# Side-chain replacements in a minibinder against an Okeania DUF4351 protein

An isoleucine near the end of a helix was the most distinctive residue of the binding site on the DUF4351 domain-containing protein from Okeania sp. KiyG1. Together with several leucines, it formed a hydrophobic patch bordered by asparagines and charged residues. The binder was a helical miniprotein of 89 residues. All structures and outcomes described here were computed rather than measured.

Target sequence, possibly one domain of the full protein: MEFLSTIEELAIERGQKIGQEIGQEIGAKANCRQNILDLLEKRFNSLPETLIKAINEINDLALLKRLLLETITVNSVAEFEELIKDDSFREN

Starting binder sequence: SPPETPEEILERKRRRVASELRRLEREGPEASLRSYEDVAAELRAEFRREVARYLEEGVPDAERFAEHAENIAENLVDALIELGRERNR

Here is the predicted structure of the unmutated complex.
Amino acid sequence: MEFLSTIEELAIERGQKIGQEIGQEIGAKANCRQNILDLLEKRFNSLPETLIKAINEINDLALLKRLLLETITVNSVAEFEELIKDDSFREN
Amino acid sequence: SPPETPEEILERKRRRVASELRRLEREGPEASLRSYEDVAAELRAEFRREVARYLEEGVPDAERFAEHAENIAENLVDALIELGRERNR
Repeated sequence: MEFLSTIEELAIERGQKIGQEIGQEIGAKANCRQNILDLLEKRFNSLPETLIKAINEINDLALLKRLLLETITVNSVAEFEELIKDDSFREN
Repeated sequence: SPPETPEEILERKRRRVASELRRLEREGPEASLRSYEDVAAELRAEFRREVARYLEEGVPDAERFAEHAENIAENLVDALIELGRERNR
């Protein structure tokens, strides 16, 4: 096993740190998506596959957090689906 | 008339919290950070009561359920407080 140069060690360390930060953001989004799905399932028992897919395709953490709050206020799965499609809600 | 079922109690509590969230949304920038914190505390309390009921029922894997419910409650609380801070900058 050859020793790495200082430059190679710094590049590897930087790459590991970047990968760690990417993983944490991916994890935060995945966690929020699962919370949304769990809360909707608890309230409405089952969710359309199309809704599950739509939630899993959202990559904006701020939007996911707003949708998480909406799981408490919506009166139906259909109402929640309308929020996801609403350009005004998504741009907010 | 008969007493409320646990499901009816949970739905009544959800409706109360939803009314508070809708009020905060209608107030917009005028809602204080304290108002968001009060609603967040109520959300946390509702989740904790449900977790306690689940544990009392003795269902399998109760500790994993409790950790999951805590995660949900904390994310809801964080989202509410973050929203309150953004609106009161």

In the starting model, binder helix 1 lay against target Arg43, Ile72 and Thr73. Binder helix 3 covered target Leu39, Leu68, Leu69 and Ile72, and made polar contacts with target Asn31, Asn35, Asp38 and Lys65. Each variant was compared with the parent sequence, meaning the best design up to that point. All replacements were in the binder, which, like the target, had an isoleucine at position 72.

## The faces of helices 1 and 3

Replacement of binder Ile72 with Ala had a large negative predicted effect. This helix 3 isoleucine had rested against target Leu39, and the variant could not be placed on the target with confidence. A lone methyl group probably left too much of the hydrophobic surface uncovered.

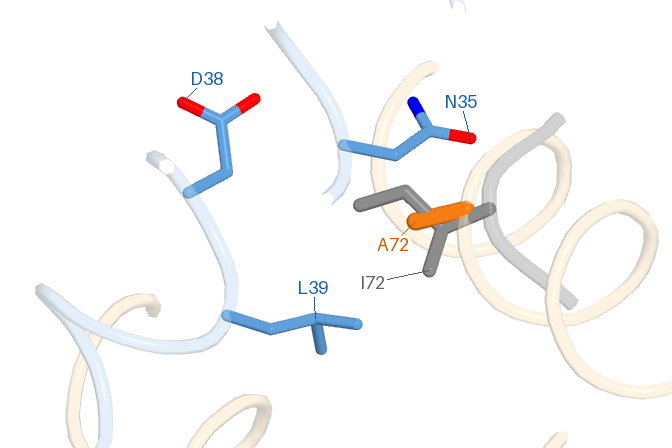
Binder Ile72 to Ala, overlaid on the parent pose near target Asn35, Asp38 and Leu39, with the old side chain in gray, the new one in orange and target residues in blue. In every panel, a dashed line is a polar contact in that particular model; a bond that most other predictions lack is treated as absent in the text.

With Leu10 changed to Phe, predicted affinity rose sharply. The leucine, in helix 1, had made no consistent contact with the target, whereas the phenylalanine reached target Lys42. An aromatic ring can lie along the methylene groups of a lysine and interact favorably with its charge, which may account for the gain. This variant became the parent sequence.

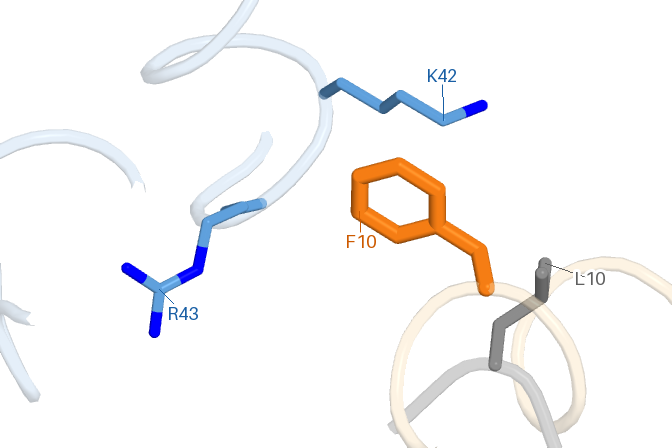
Leu10 to Phe beside target Lys42 and Arg43.

The combination of Arg14 to Tyr, Ala18 to Leu and Arg22 to Leu was computed to be strongly unfavorable. In the parent, Arg14 and Arg22 had hydrogen-bonded to the backbone of target Ile72 and Thr73, respectively, while Ala18 sat against both target residues. No reliable binding mode emerged for the variant. Lost hydrogen bonds and crowding at position 18 were both plausible causes, but could not be separated.

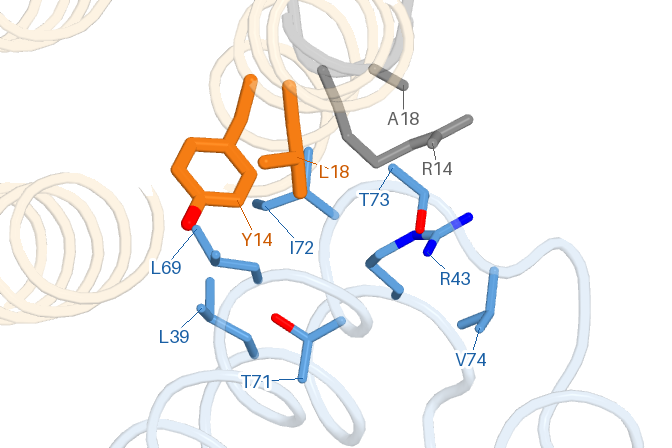
Arg14 to Tyr and Ala18 to Leu, overlaid on the parent pose near target Arg43, Ile72 and Thr73.

## Helix 3 along the target asparagines and leucines

Changing binder Ile72 to Asn lowered predicted affinity. The isoleucine had touched target Asn35 and Leu39; the asparagine hydrogen-bonded to Asn35 but no longer reached Leu39, which binder Phe47 now contacted. Binder Asn75 also lost its hydrogen bond to target Asn31, and binder Glu25 approached the like-charged target Glu70. As with alanine, the result suggested that this position needed nonpolar bulk, for which a new hydrogen bond did not compensate.

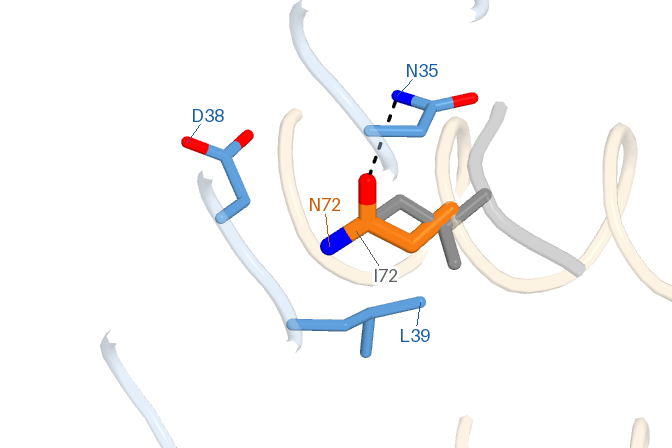
Binder Ile72 to Asn among target Asn35, Asp38 and Leu39.

Leu76 to Met left predicted affinity essentially unchanged. Methionine met the same target residues as leucine, namely Leu68, Leu69 and Ile72, although binder Ile72 lost its contact with target Leu39. The patch apparently accepted another hydrophobic side chain of similar size, and the parent kept its leucine.

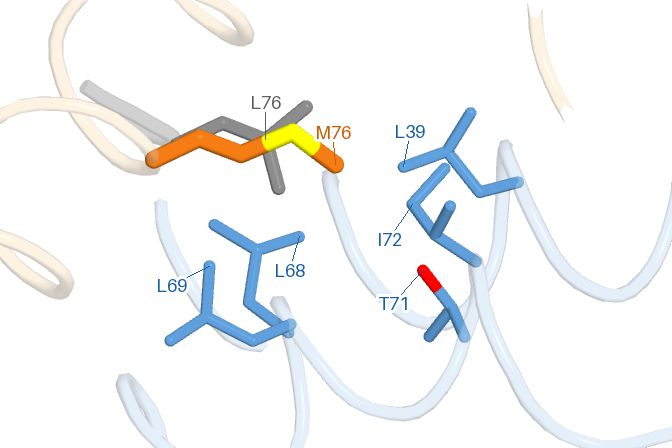
Leu76 to Met against target Leu68, Leu69 and Ile72.

For Asn71 to Ser, the predicted effect was strongly negative. Both side chains hydrogen-bonded to target Asn31 and Asn35, so the contacts did not explain the loss. The longer amide may have offered better geometry than the hydroxyl.

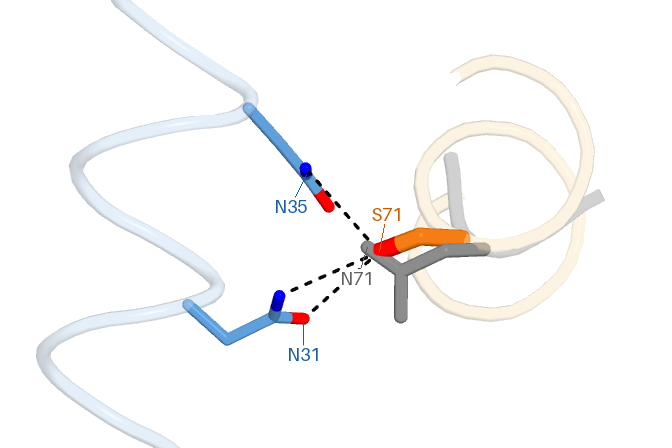
Asn71 to Ser facing target Asn31 and Asn35.

## Helix 1 against target Ile72 and Thr73

When Arg14 was replaced with Lys, predicted affinity fell steeply. The arginine had lain against target Arg43, despite their like charges, and against target Ile72, whose backbone it hydrogen-bonded. With lysine, the position of the binder became uncertain. Positive charge alone was evidently insufficient, perhaps because lysine lacks the flat guanidinium group that can stack on another arginine while donating hydrogen bonds.

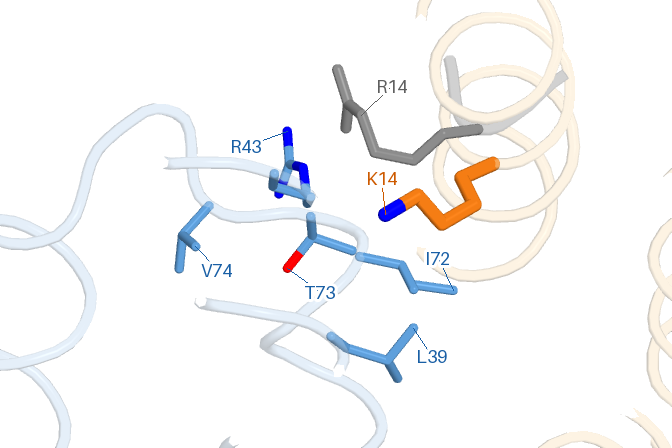
Arg14 to Lys near target Arg43, Ile72 and Thr73.

Ala18 to Val was computed to be highly unfavorable. Alanine had fitted against target Ile72 and Thr73, but valine touched only Thr73. Binder Leu21 lost contact with both target residues, and binder Arg22 lost its hydrogen bond to the Thr73 backbone. The branched side chain probably held this stretch of helix 1 away from the target.

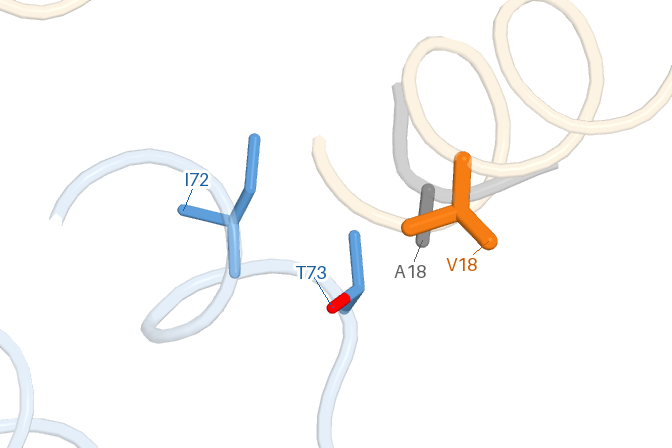
Ala18 to Val beside target Ile72 and Thr73.

Substituting Phe for Arg14 produced a large fall in predicted affinity. The ring retained contact with target Ile72, but the backbone hydrogen bond and the contact with target Arg43 disappeared. Binder Phe10 also parted from target Lys42, and binder Glu25 came near target Glu70. Removing a potential charge repulsion thus seemed to count for less than the interactions that arginine supplied.

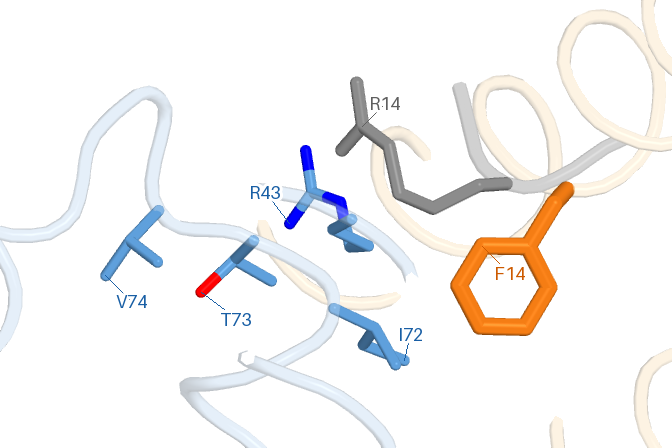
Arg14 to Phe near target Arg43 and Ile72.

The predicted effect of Arg14 to Val was also large and negative. Valine touched target Ile72 but neither hydrogen-bonded to it nor reached target Arg43, and binder Leu21 separated from target Ile72 and Thr73. Taken together, the lysine, phenylalanine and valine variants pointed to a need for the particular reach and hydrogen-bonding geometry of arginine.

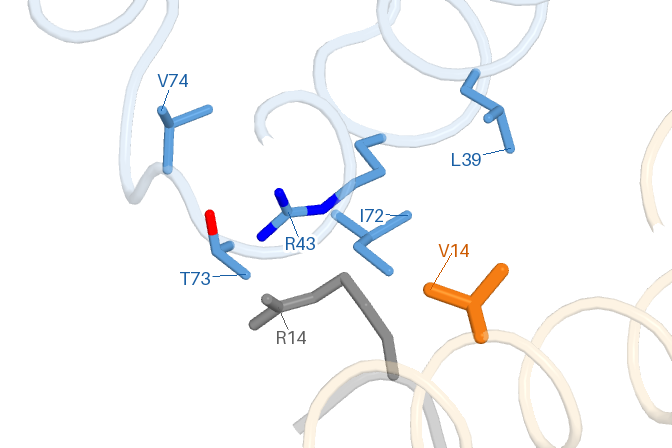
Arg14 to Val near target Leu39, Arg43 and Ile72.

## The margins of the interface and adjoining positions

Introducing Val17 to Ile, Glu50 to Asn and His68 to Trp together raised predicted affinity. Ile17 kept the contact that valine had made with target Ile72, and position 50, in helix 2, made no lasting target contact in either form. Trp68 preserved the histidine's hydrogen bond to target Asp38 and also lay against that residue, as an indole with an NH donor and a broad face can.

Elsewhere, binder Arg22 settled against target Thr73 and binder Asp78 formed a salt bridge with target Lys65, while Arg14 lost its packing against target Ile72 but kept the hydrogen bond. No single replacement could be credited, and all three passed into the new parent sequence.

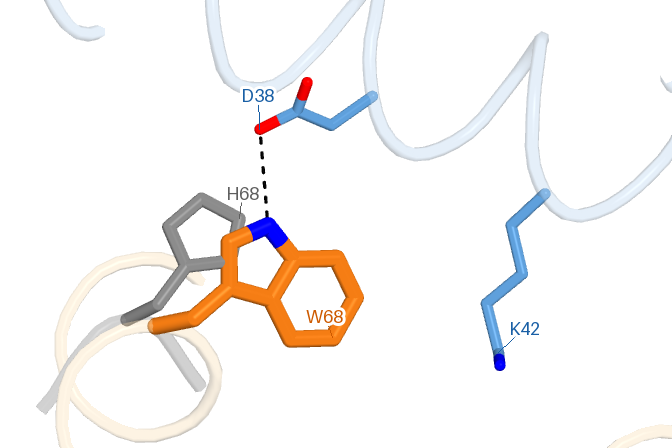
His68 to Trp beside target Asp38 and Lys42.

A variant carrying Phe10 to Met, Leu21 to Phe and Leu76 to Glu was computed to be very unfavorable, and its placement on the target was unreliable. In the parent, Phe10 had contacted target Lys42 and Arg43, Leu21 had met target Ile72 and Thr73, and Leu76 had occupied the hydrophobic patch. Burying a carboxylate in that patch would be expected to be costly, although the other replacements may have contributed.

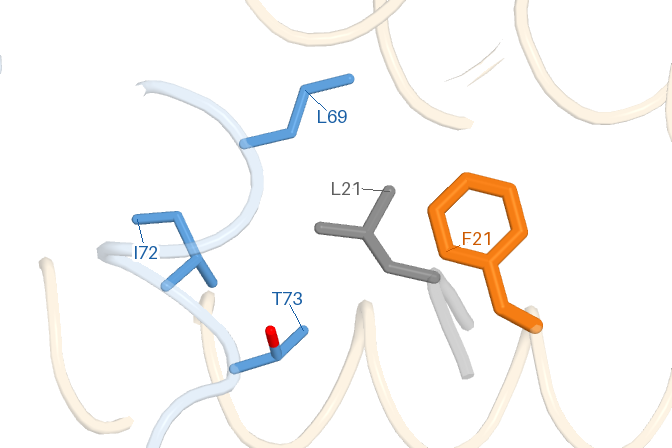
Leu21 to Phe, overlaid on the parent pose near target Leu69, Ile72 and Thr73.

With Phe10 to His, Arg14 to Pro and Trp68 to Phe, predicted affinity dropped markedly. No well-defined complex was obtained. Proline could neither supply the arginine's hydrogen bond nor sit comfortably within a helix, phenylalanine had no donor for target Asp38, and histidine offered target Lys42 and Arg43 a smaller ring. Their separate costs remained unknown.

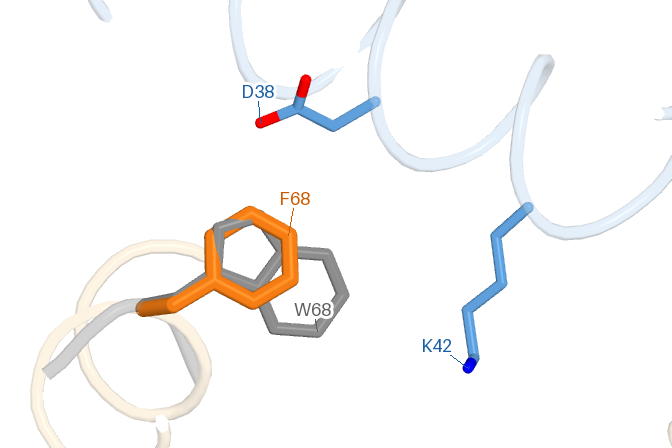
Trp68 to Phe, overlaid on the parent pose near target Asp38 and Lys42.

Leu21 to Ile was computed to be about neutral. Isoleucine kept the contact with target Thr73 but not that with target Ile72, and binder Phe10 no longer touched target Arg43. These particular contacts therefore appeared dispensable. The replacement was not carried forward.

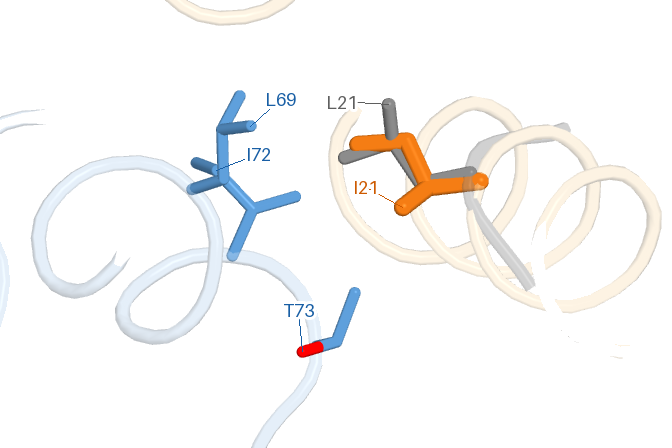
Leu21 to Ile near target Leu69, Ile72 and Thr73.

Replacing Glu56 with Ala had no appreciable predicted effect. Neither side chain engaged the target consistently from this helix 2 position, which probably explained the indifference. The parent retained Glu56.

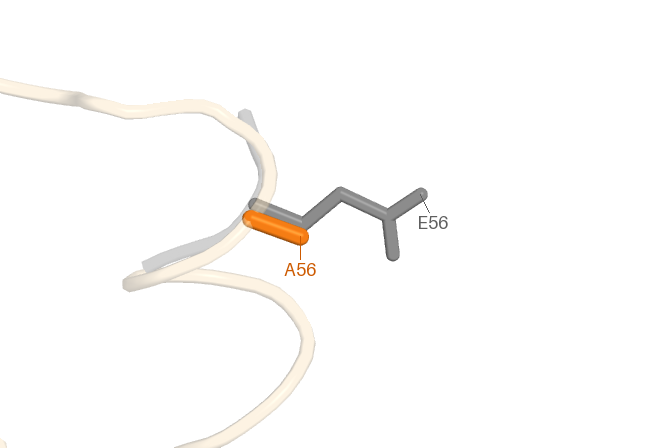
Glu56 to Ala, with no target residue close enough to be drawn.

## The hydrophobic center and its polar neighbors

The joint replacement of Arg14 with Phe, Trp68 with Lys and binder Ile72 with Gln had a strongly negative predicted effect. The variant had no dependable docked arrangement. It gave up the arginine's bond to the target backbone, the indole against target Asp38 and the nonpolar cover for target Leu39. Arg14 to Phe had been highly unfavorable alone in an earlier parent, so the other replacements could not be judged here.

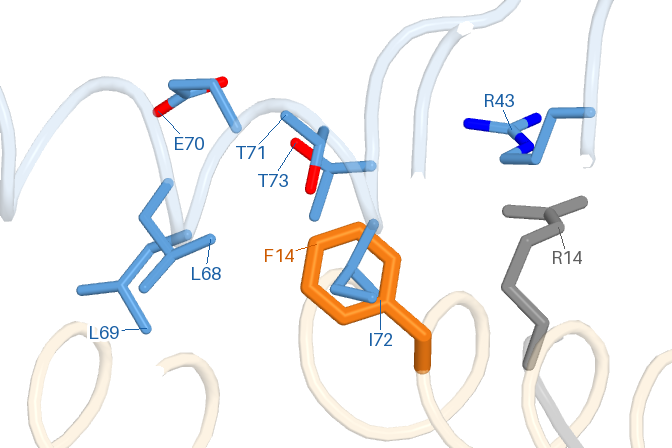
Arg14 to Phe, overlaid on the parent pose near target Arg43, Ile72 and Thr73.

Combining Arg22 to Ile, binder Ile72 to Gly and Leu76 to Phe greatly reduced predicted affinity, and the binding mode was unresolved. Isoleucine could not reproduce the hydrogen bond from Arg22 to the target Thr73 backbone. Glycine removed the side chain facing target Asn35 and Leu39, while phenylalanine may have crowded target Leu68, Leu69 and Ile72. The earlier alanine variant suggested that glycine alone could have been enough.

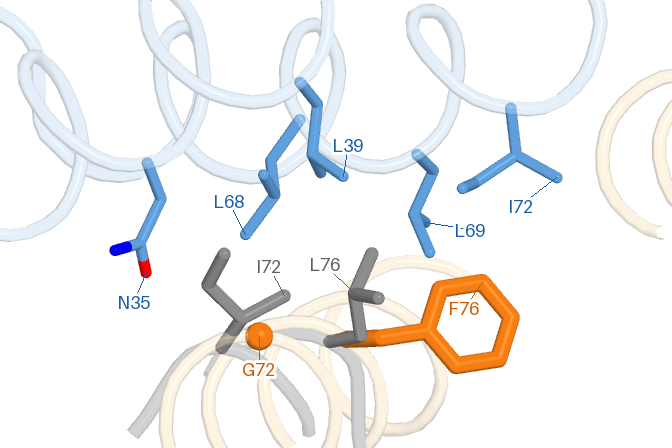
Leu76 to Phe and binder Ile72 to Gly, overlaid on the parent pose near target Leu39, Leu68, Leu69 and Ile72.

The set of binder Ile72 to Ser, Leu76 to Val and Glu82 to Lys was computed to be strongly unfavorable. Again, the binder could not be positioned with confidence. Serine and valine reduced the nonpolar volume facing the target leucines, and lysine put a positive charge where Glu82 had formed a salt bridge with target Lys65. Any of these could have contributed.

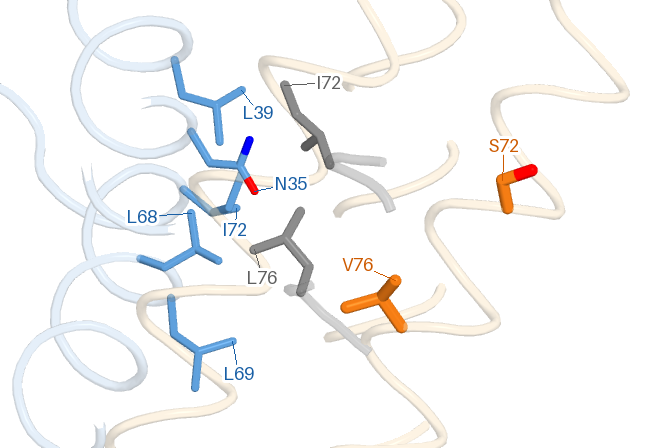
Leu76 to Val and binder Ile72 to Ser, overlaid on the parent pose near target Asn35, Leu39, Leu68 and Leu69.

## The interface as a whole

The best design carried Leu10 to Phe, Val17 to Ile, Glu50 to Asn and His68 to Trp. Its predicted affinity was far higher than that of the starting binder, and its interface was modelled with confidence.

Final binder sequence: SPPETPEEIFERKRRRIASELRRLEREGPEASLRSYEDVAAELRAEFRRNVARYLEEGVPDAERFAEWAENIAENLVDALIELGRERNR

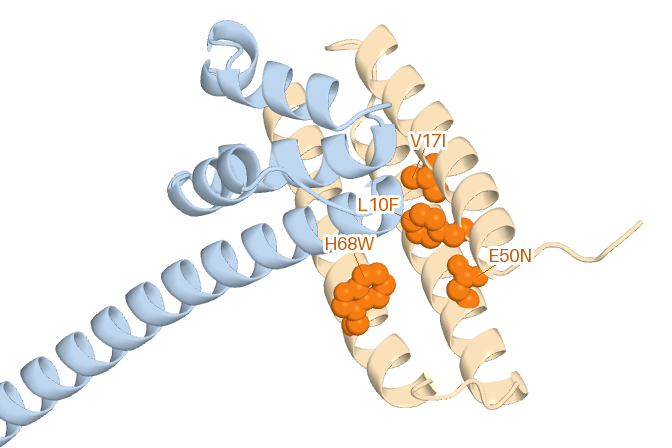
The final complex, with the target in pale blue, the binder in pale orange and the side chains that differ from the start as orange spheres.

On helix 1, the predictions favored arginine at position 14 to bond with the target Ile72 backbone, a small alanine at 18, and phenylalanine at 10 against target Lys42 and Arg43. Position 21 accepted leucine or isoleucine. On helix 3, they favored a bulky aliphatic residue at binder position 72 beside target Leu39, leucine or methionine at 76 over the hydrophobic patch, and asparagine at 71 facing target Asn31 and Asn35.

Support was less direct for binder Ile17, Arg22 and Trp68, and for the acidic Asp78 and Glu82 beside target Lys65, since none was tested in isolation. The predictions weighed most clearly against replacing Arg14, even with lysine, enlarging Ala18, shortening Asn71, or making binder position 72 small or polar.